# Side-chain swaps in a minibinder for L-rhamnose mutarotase

Target, L-rhamnose mutarotase from Bacteroidota: MQNSFNRYCKTMELRNDGALIEAYKKIHAKGAAWPEITQGMKEVGILDMEIYLFGNKLFMIMDTVADFDHNKAMEELAMKPRQSEWEAYVAKFQDASAEATADQKWQLMERIYKMNE

Starting binder: GKKELEEKLAELKEIQSFLYKIQARLLKPARAAHEKIMELKKEAKEGEGDNEEEIKANKKKKSFLMKKIRVVRPKISVVREKIKEVKRKLAQ

Backbone model:
């Protein structure tokens, strides 16, 4: 039996500026993450998250507990310690409105193929 | 044409900006109420009082604000989808 979890794949564009893109990579490097942000994600049922970069486009894989209510979890995440501070901090890198929540900046991708259904 | 699509895009972005500002105005006090609940619960657990009435008041405030946020968020989603469609047409 495969481990029960949900997978969300999302995309976002960074501002197309080489210096900003490099800085964005640095703030997500090992040891640079704000512990409160990671803890908040875990508390709402996010099990793991990976972010990939191609040009100025980000691709994120978010794995969650099987009984994950996405909208409720994102509402709770917005309330977690330092979440609003982190969102304000990263807004300068992102091609998105600063008043959007983190969830609203990421766009859910459509899965068009899965080998093993 | 292209000019009409660009005007529609500008209008949709203005609506999106307005809705995001409404959301931000609701989220700030909602976060404050939530944070107060957490502080009051911690104080009660450490024996500094029971805080039940103040916790209840902040839960009511948070719930009221969250209900309004839940009305606003779908409107933002609709506008975001409309913006995506217009941008796709402009890219053709």
């Amino acid at each position: 039996m495969q481990n029960s979890f949900n997978r969300y794949c999302k995309t976002m564009e960074l501002r197309n500026d080489g210096a900003l893109i490099e800085a964005y990579k640095k703030i997500h490097a090992k040891g640079a993450a704000w512990p409160e942000i990671t803890q908040g994600m875990k508390e709402v049922g996010i099990l793991d998250m990976e972010i990939y970069l191609f040009g100025n486009k980000l691709f994120m894989i978010m794995d969650t507990v099987a009984d994950f209510d996405h909208n409720k979890a994102m509402e709770e995440l917005a309330m977690k310690p330092r979440q609003s501070e982190w969102e304000a901090y990263v807004a300068k890198f992102q091609d998105a409105s600063a008043e959007a929540t983190a969830d609203q900046k990421w766009q859910l991708m459509e899965r068009i193929y899965k080998m093993n259904e | 044409g292209k000019k009409e699509l660009e005007e529609k895009l500008a209008e949709l972005k203005e609506i999106q900006s307005f809705l995001y500002k409404i959301q931000a105005r609701l989220l700030k006090p909602a976060r404050a109420a939530h944070e107060k609940i957490m502080e009051l619960k911690k104080e009660a657990k450490e024996g500094e009082g029971d805080n039940e009435e103040e916790i209840k008041a902040n839960k009511k405030k948070k719930s009221f604000l969250m209900k309004k946020i839940r009305v606003v968020r779908p409107k933002i989603s609709v506008v975001r989808e409309k913006i995506k469609e217009v941008k796709r047409k402009l890219a053709q």

All structures here were computed, and the binding outcomes were predicted from them rather than measured.

## Round 1: Met66 to Tyr, Arg80 to Ile

The binder bearing Met66 to Tyr and Arg80 to Ile was predicted to stick less well than the starting sequence, which remained the parent. On helix 2, Tyr66 kept methionine's packing against the target's Glu75 and Met79 and added a hydrogen bond to the Glu75 backbone. Arg80 had hydrogen-bonded to the target backbone at Gln104 and Trp106, whereas isoleucine, with no polar side-chain atoms, only grazed Gln104 and Gln107. Binder Arg73 also lost its hydrogen bond to target Thr101. These polar losses may have outweighed the gain.

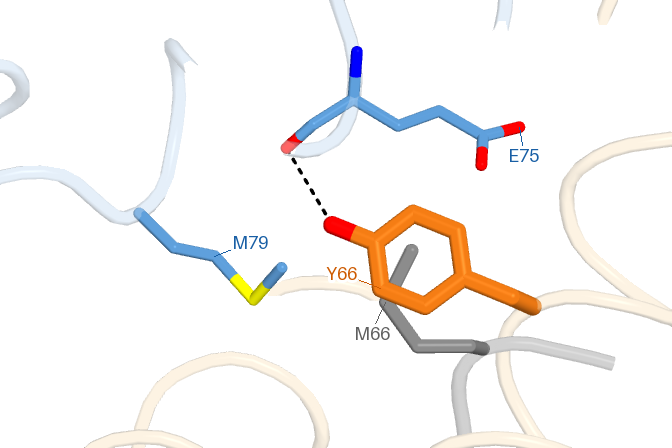
Met66 to Tyr beside the target's Glu75 and Met79, with the old side chain gray, the new one orange and target residues blue. The close-ups each come from a single predicted structure, whose polar contacts are dashed; a bond that most other predictions lack is treated as absent in the text.

## Round 2: Lys62 to Tyr, Arg80 to Gln

Next to the parent sequence, the variant with Lys62 to Tyr and Arg80 to Gln was predicted to bind better, and both swaps were carried forward. Lys62, on helix 2, had made no steady contact, but tyrosine packed against the target's Met79, whose flexible, sulfur-containing side chain suits an aromatic ring. Gln80 gave up the bond to target Trp106 while its amide preserved the one to the Gln104 backbone. Either swap could have supplied the gain.

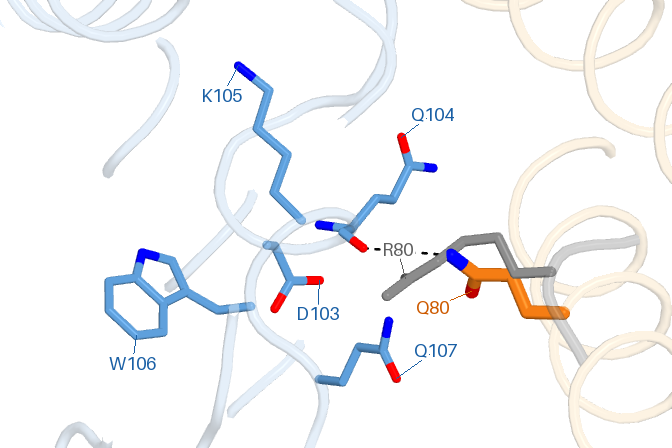
Arg80 to Gln beside target residues Asp103 through Gln107.

## Round 3: Lys21 to Gln, Met66 to Ile

For Lys21 to Gln with Met66 to Ile, the computed call was essentially no difference, so the parent stayed. Lys21, on helix 1, had only brushed the target's Glu99, and glutamine made no lasting contact. Ile66 rested against target Glu75 as methionine had, suggesting that another aliphatic side chain could do the same job.

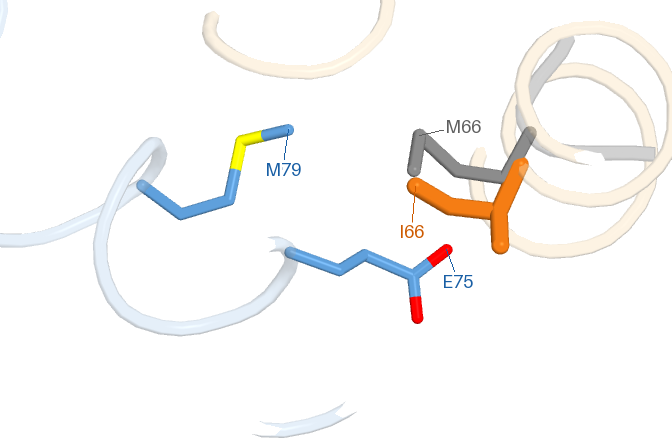
Met66 to Ile near the target's Glu75 and Met79.

## Round 4: Tyr20 to Phe, Met66 to Leu

The binder carrying Tyr20 to Phe and Met66 to Leu was expected to stick about as well as the parent sequence, and neither swap was kept. On helix 1, Phe20 lay against the same target residues as tyrosine: Ser97, Glu99, Ala100 and Gln104. The hydroxyl thus seemed unnecessary for that packing. Leu66 maintained the contact with target Glu75.

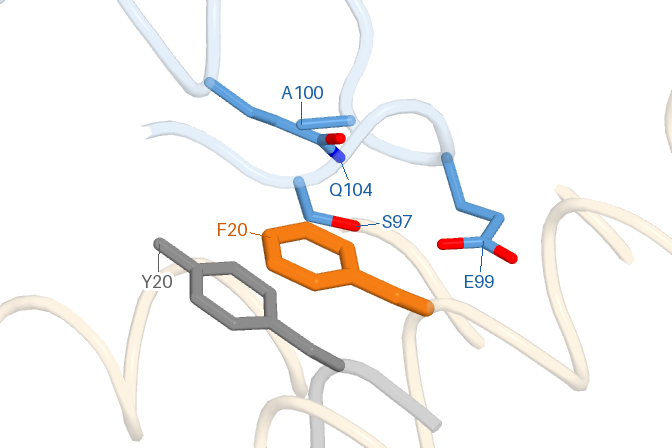
Tyr20 to Phe among the target's Ser97, Glu99, Ala100 and Gln104.

## Round 5: Gln23 to His, Met38 to Asp

Compared with the parent, the variant with Gln23 to His and Met38 to Asp bound better in the model and became the new parent sequence. Both positions lay on helix 1. Gln23 had hydrogen-bonded to the target's Gln104, while histidine only skimmed Thr101 and Gln104. Position 38 had no steady contact before or after.

Elsewhere, binder Arg31 gained a hydrogen bond to the target's Ala78 backbone and a salt bridge with Glu87, and binder Lys84 packed against target Gln107. The benefit may therefore have been indirect, through a small change in how the helices sat.

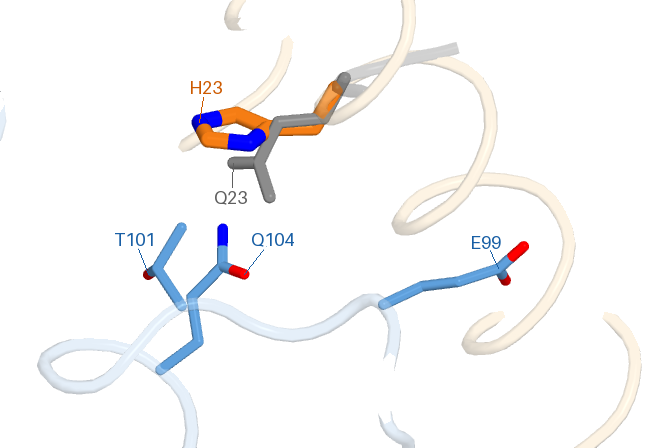
Gln23 to His near the target's Glu99, Thr101 and Gln104.

## Round 6: Lys8 to Arg, Tyr20 to Leu

Lys8 to Arg with Tyr20 to Leu drew a prediction of little change, and the parent was retained. Neither lysine nor arginine at position 8 engaged the target. The smaller Leu20 reached only target Ala100, giving up Ser97, Glu99 and Gln104. New packing by binder Met66 against target Met79, and by binder Arg73 against target Glu75, may have compensated.

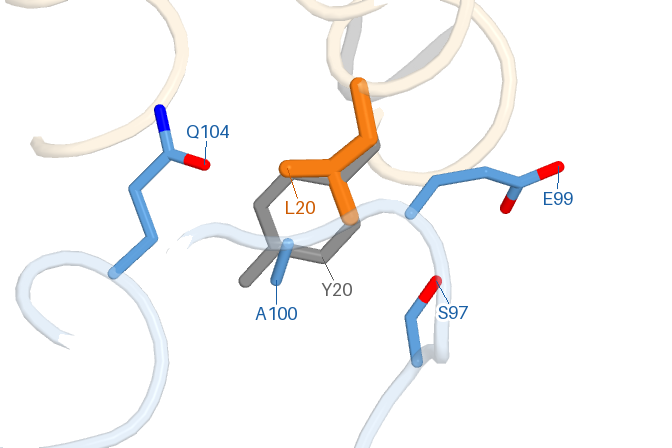
Tyr20 to Leu beside the target's Ser97, Glu99, Ala100 and Gln104.

## Round 7: Tyr20 to Phe, Glu35 to Gln

The binder bearing Tyr20 to Phe and Glu35 to Gln was predicted to stick better than the parent sequence and replaced it. Phe20 again reproduced tyrosine's packing, and position 35, on helix 1, stayed out of steady contact. The contacts did not explain the gain. Removing a negative charge might have helped near an acidic target surface, but Phe20 had made no evident difference with another partner and parent, and neither swap was tested alone.

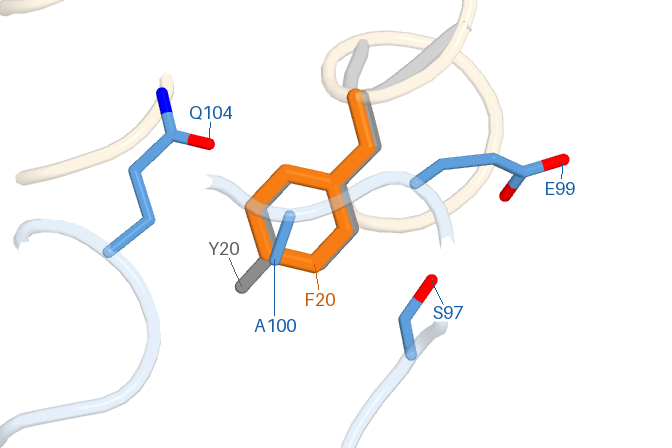
Tyr20 to Phe with the target's Ser97, Glu99, Ala100 and Gln104.

## Round 8: His23 to Tyr, Leu27 to Val

Next to the parent, the variant with His23 to Tyr and Leu27 to Val was predicted to bind far worse and was dropped. Tyr23 packed against the target's Thr101 and Gln104, which histidine had only skimmed. One helical turn along, the shorter Val27 lost leucine's light contact with target Met79 and Thr101. The larger ring may have crowded the interface, or valine, a poorer helix former, may have unsettled helix 1.

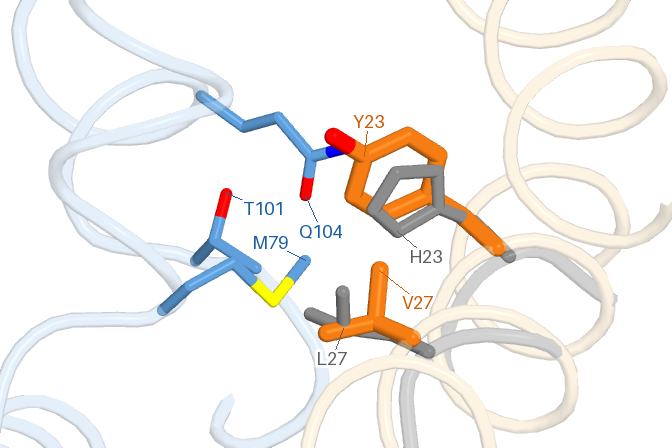
His23 to Tyr and Leu27 to Val near the target's Met79, Thr101 and Gln104.

## Round 9: His23 to Gln, Glu43 to Met

For His23 to Gln with Glu43 to Met, the computed call was worse, and the parent stayed. Gln23 restored the hydrogen bond to target Gln104, although binder Lys21 no longer packed against target Glu99. Position 43, on helix 1, made no steady contact in either form. Together with round 5, this suggested a preference for histidine over glutamine despite the hydrogen bond, though both comparisons included a second swap.

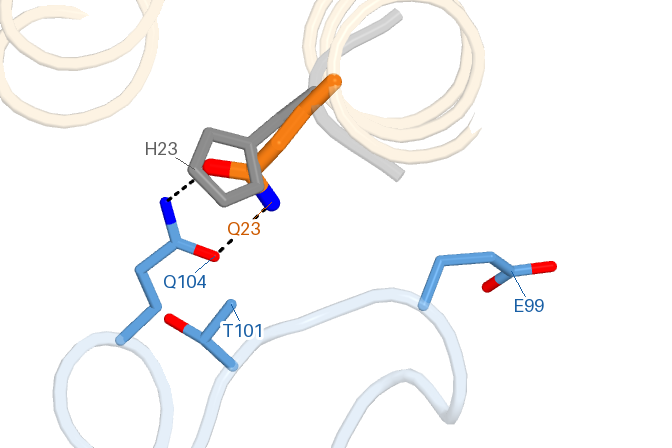
His23 to Gln near the target's Glu99, Thr101 and Gln104.

## Round 10: Lys21 to Leu, Gln80 to Tyr

The binder carrying Lys21 to Leu and Gln80 to Tyr was expected to stick less well than the parent sequence and was set aside. Leu21 lost lysine's packing against target Glu99. Tyr80 traded the bond to the target's Gln104 backbone for hydrogen bonding and packing with Gln107. Binder Ile76 also came away from Gln104, and binder Lys84 stopped packing against Gln107. As in round 1, losing the backbone bond accompanied a poorer prediction, hinting that it mattered.

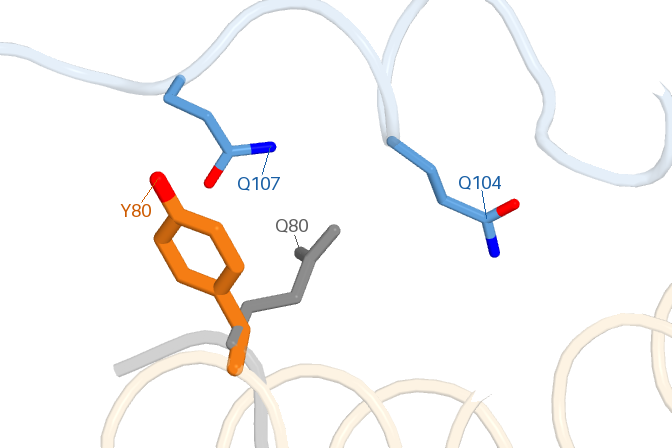
Gln80 to Tyr beside the target's Gln104 and Gln107.

## Round 11: Leu27 to Met, Lys84 to Gln

Against the parent, the variant with Leu27 to Met and Lys84 to Gln bound about equally well in the model and was not adopted. Met27 turned leucine's glancing contact with target Met79 into packing. On helix 2, Gln84 lost lysine's packing against target Gln107 and its hydrogen bonds to Gln107 and the Leu108 backbone. Either these changes offset each other or both mattered little.

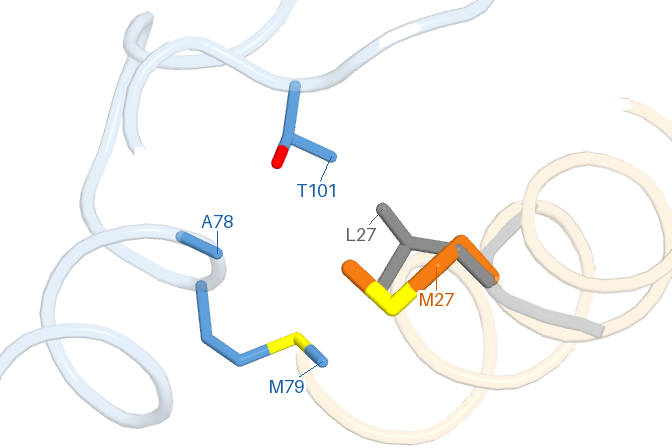
Leu27 to Met near the target's Ala78, Met79 and Thr101.

## Round 12: Glu14 to Ala, Leu27 to Met

Glu14 to Ala with Leu27 to Met produced no real difference in predicted binding, leaving the parent in place. Position 14, on helix 1, had no steady target contact either way. Met27 again packed against target Met79, while binder Arg31 lost its salt bridge with target Glu87. Methionine appeared tolerated at position 27, without a demonstrated advantage.

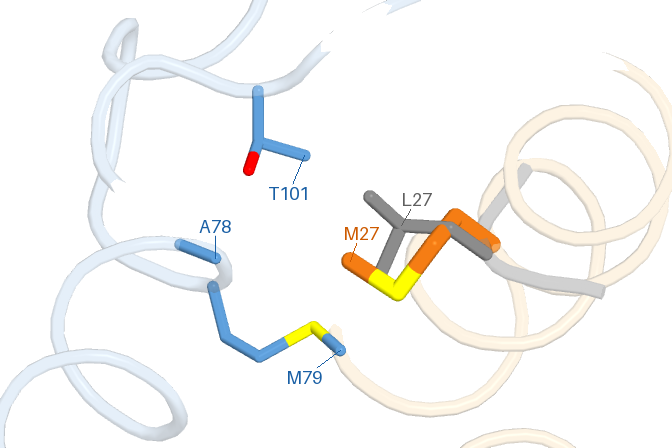
Leu27 to Met beside the target's Ala78, Met79 and Thr101.

## Round 13: Ser63 to Ala, Met66 to Leu

The binder bearing Ser63 to Ala and Met66 to Leu was predicted to stick about as well as the parent sequence, which was kept. Position 63, on helix 2, remained clear of the target. Leu66 packed against target Glu75 like methionine, further evidence that these nonpolar side chains were interchangeable here.

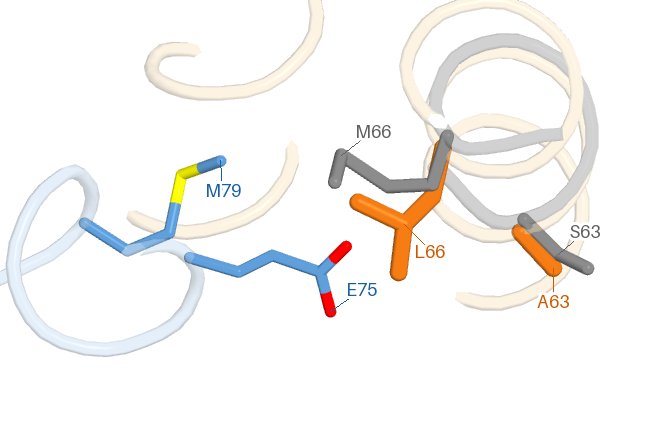
Met66 to Leu and Ser63 to Ala, with the target's Glu75 and Met79.

## Round 14: Arg31 to Phe, Arg70 to Ile

Next to the parent, the variant with Arg31 to Phe and Arg70 to Ile was predicted to bind far worse and was discarded. Arg31, on helix 1, had packed against the target's Met79 and Ser84, hydrogen-bonded to Ser84 and the Ala78 backbone, and formed a salt bridge with Glu87. Arg70, on helix 2, had paired with target Glu75. The variant could not be placed reliably on the target, so its contacts were unknown. Neither replacement could supply positive charge or side-chain hydrogen bonds, a plausible reason for the drop.

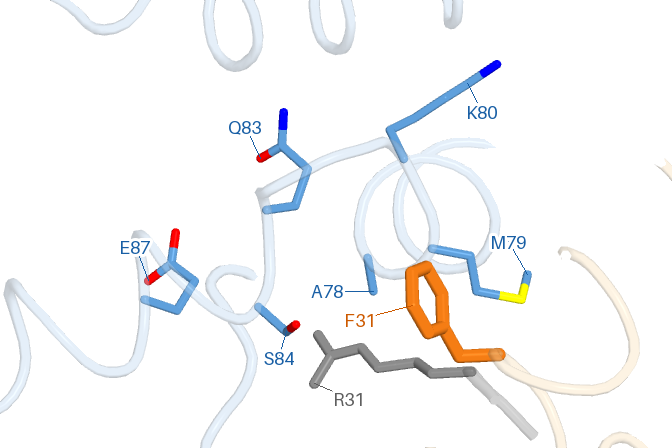
Arg31 to Phe with the target's Ala78, Met79, Lys80, Gln83, Ser84 and Glu87.

## Round 15: Phe20 to Leu, His23 to Tyr

For Phe20 to Leu with His23 to Tyr, the computed call was far worse, and the parent stayed. Leu20 retained only target Ala100 from the ring's contacts, and Tyr23 again pressed against target Thr101 and Gln104. Binder Lys21 left target Glu99, while binder Arg73 gained a salt bridge with target Asp103. Leu20 had been tolerated in round 6, whereas both Tyr23 variants fell sharply, making tyrosine the likelier cause.

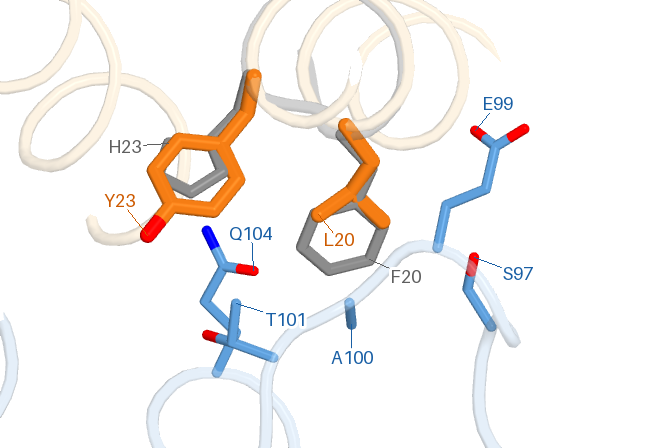
Phe20 to Leu and His23 to Tyr among the target's Ser97, Glu99, Ala100, Thr101 and Gln104.

## Round 16: Arg31 to Tyr, Met66 to Leu

The binder carrying Arg31 to Tyr and Met66 to Leu was expected to stick far less well than the parent sequence and was not kept. Tyr31 packed against the target's Met79, Lys80 and Pro81 but reproduced none of arginine's polar bonds to Ala78, Ser84 and Glu87. Leu66 still met target Glu75. Since Leu66 had appeared harmless in rounds 4 and 13, losing Arg31 probably drove the decline.

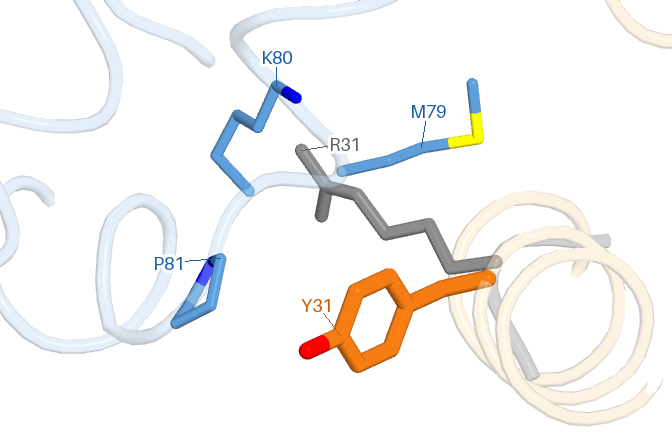
Arg31 to Tyr near the target's Met79, Lys80 and Pro81, with the old binder laid onto the new pose.

## Round 17: Leu27 to Lys, Arg70 to Trp

Compared with the parent, the variant with Leu27 to Lys and Arg70 to Trp bound far worse in the model and was dropped. Its position on the target was too uncertain to assign contacts. Lys27 put a charge where leucine had lightly touched target Met79 and Thr101, and the bulky, neutral Trp70 could not replace the salt bridge with target Glu75. Either change could have been responsible.

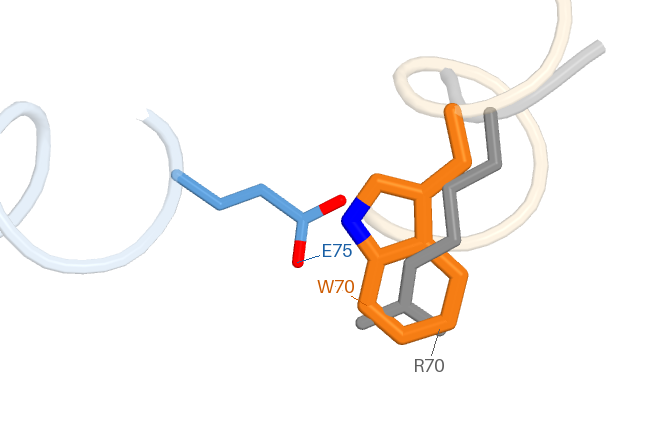
Arg70 to Trp beside the target's Glu75, with the variant laid onto the earlier design's pose.

## The final design

The best design came from round 7: GKKELEEKLAELKEIQSFLFKIHARLLKPARAAHQKIDELKKEAKEGEGDNEEEIKANKKKYSFLMKKIRVVRPKISVVQEKIKEVKRKLAQ

It carried Tyr20 to Phe, Gln23 to His, Glu35 to Gln, Met38 to Asp, Lys62 to Tyr and Arg80 to Gln. It was predicted to bind far better than the starting binder, with a confidently modelled interface.

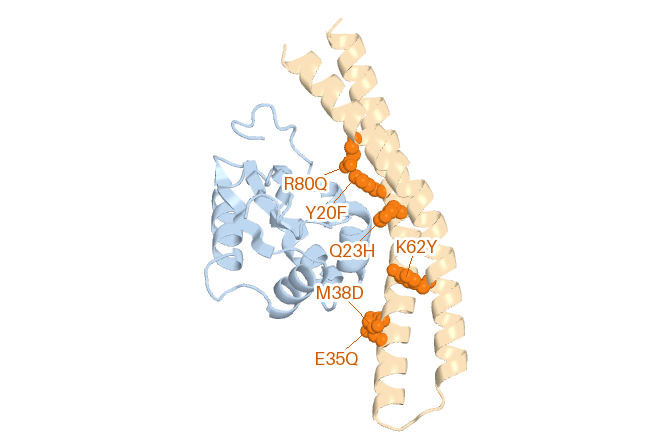
The final complex, with the target pale blue, the binder pale orange and side chains differing from the start as orange spheres.

## What this target wants

The predictions favored arginine at binder position 31, bridging the target's Ala78, Ser84 and Glu87, and at position 70, where it joined binder Arg73 in pairing with target Glu75. Every variant replacing Arg31 or Arg70 with a nonpolar or aromatic residue fared far worse, though Arg70's own contribution was never separated out.

Around target Met79, the favored design placed the rings of binder His34 and Tyr62, with leucine or methionine acceptable at position 27. Valine and lysine there appeared only in much poorer variants. Methionine, leucine or isoleucine served at binder position 66.

Along the target's stretch from Ser97 to Leu108, the predictions favored binder Phe20 for packing, although leucine was once tolerated, and Gln80 for its bond to the Gln104 backbone, which isoleucine and tyrosine lacked. Binder Lys21, Ile76 and Lys84 added contacts, but the lysines seemed replaceable. At binder position 23, the predictions favored a lightly touching histidine and argued against tyrosine, despite its closer packing.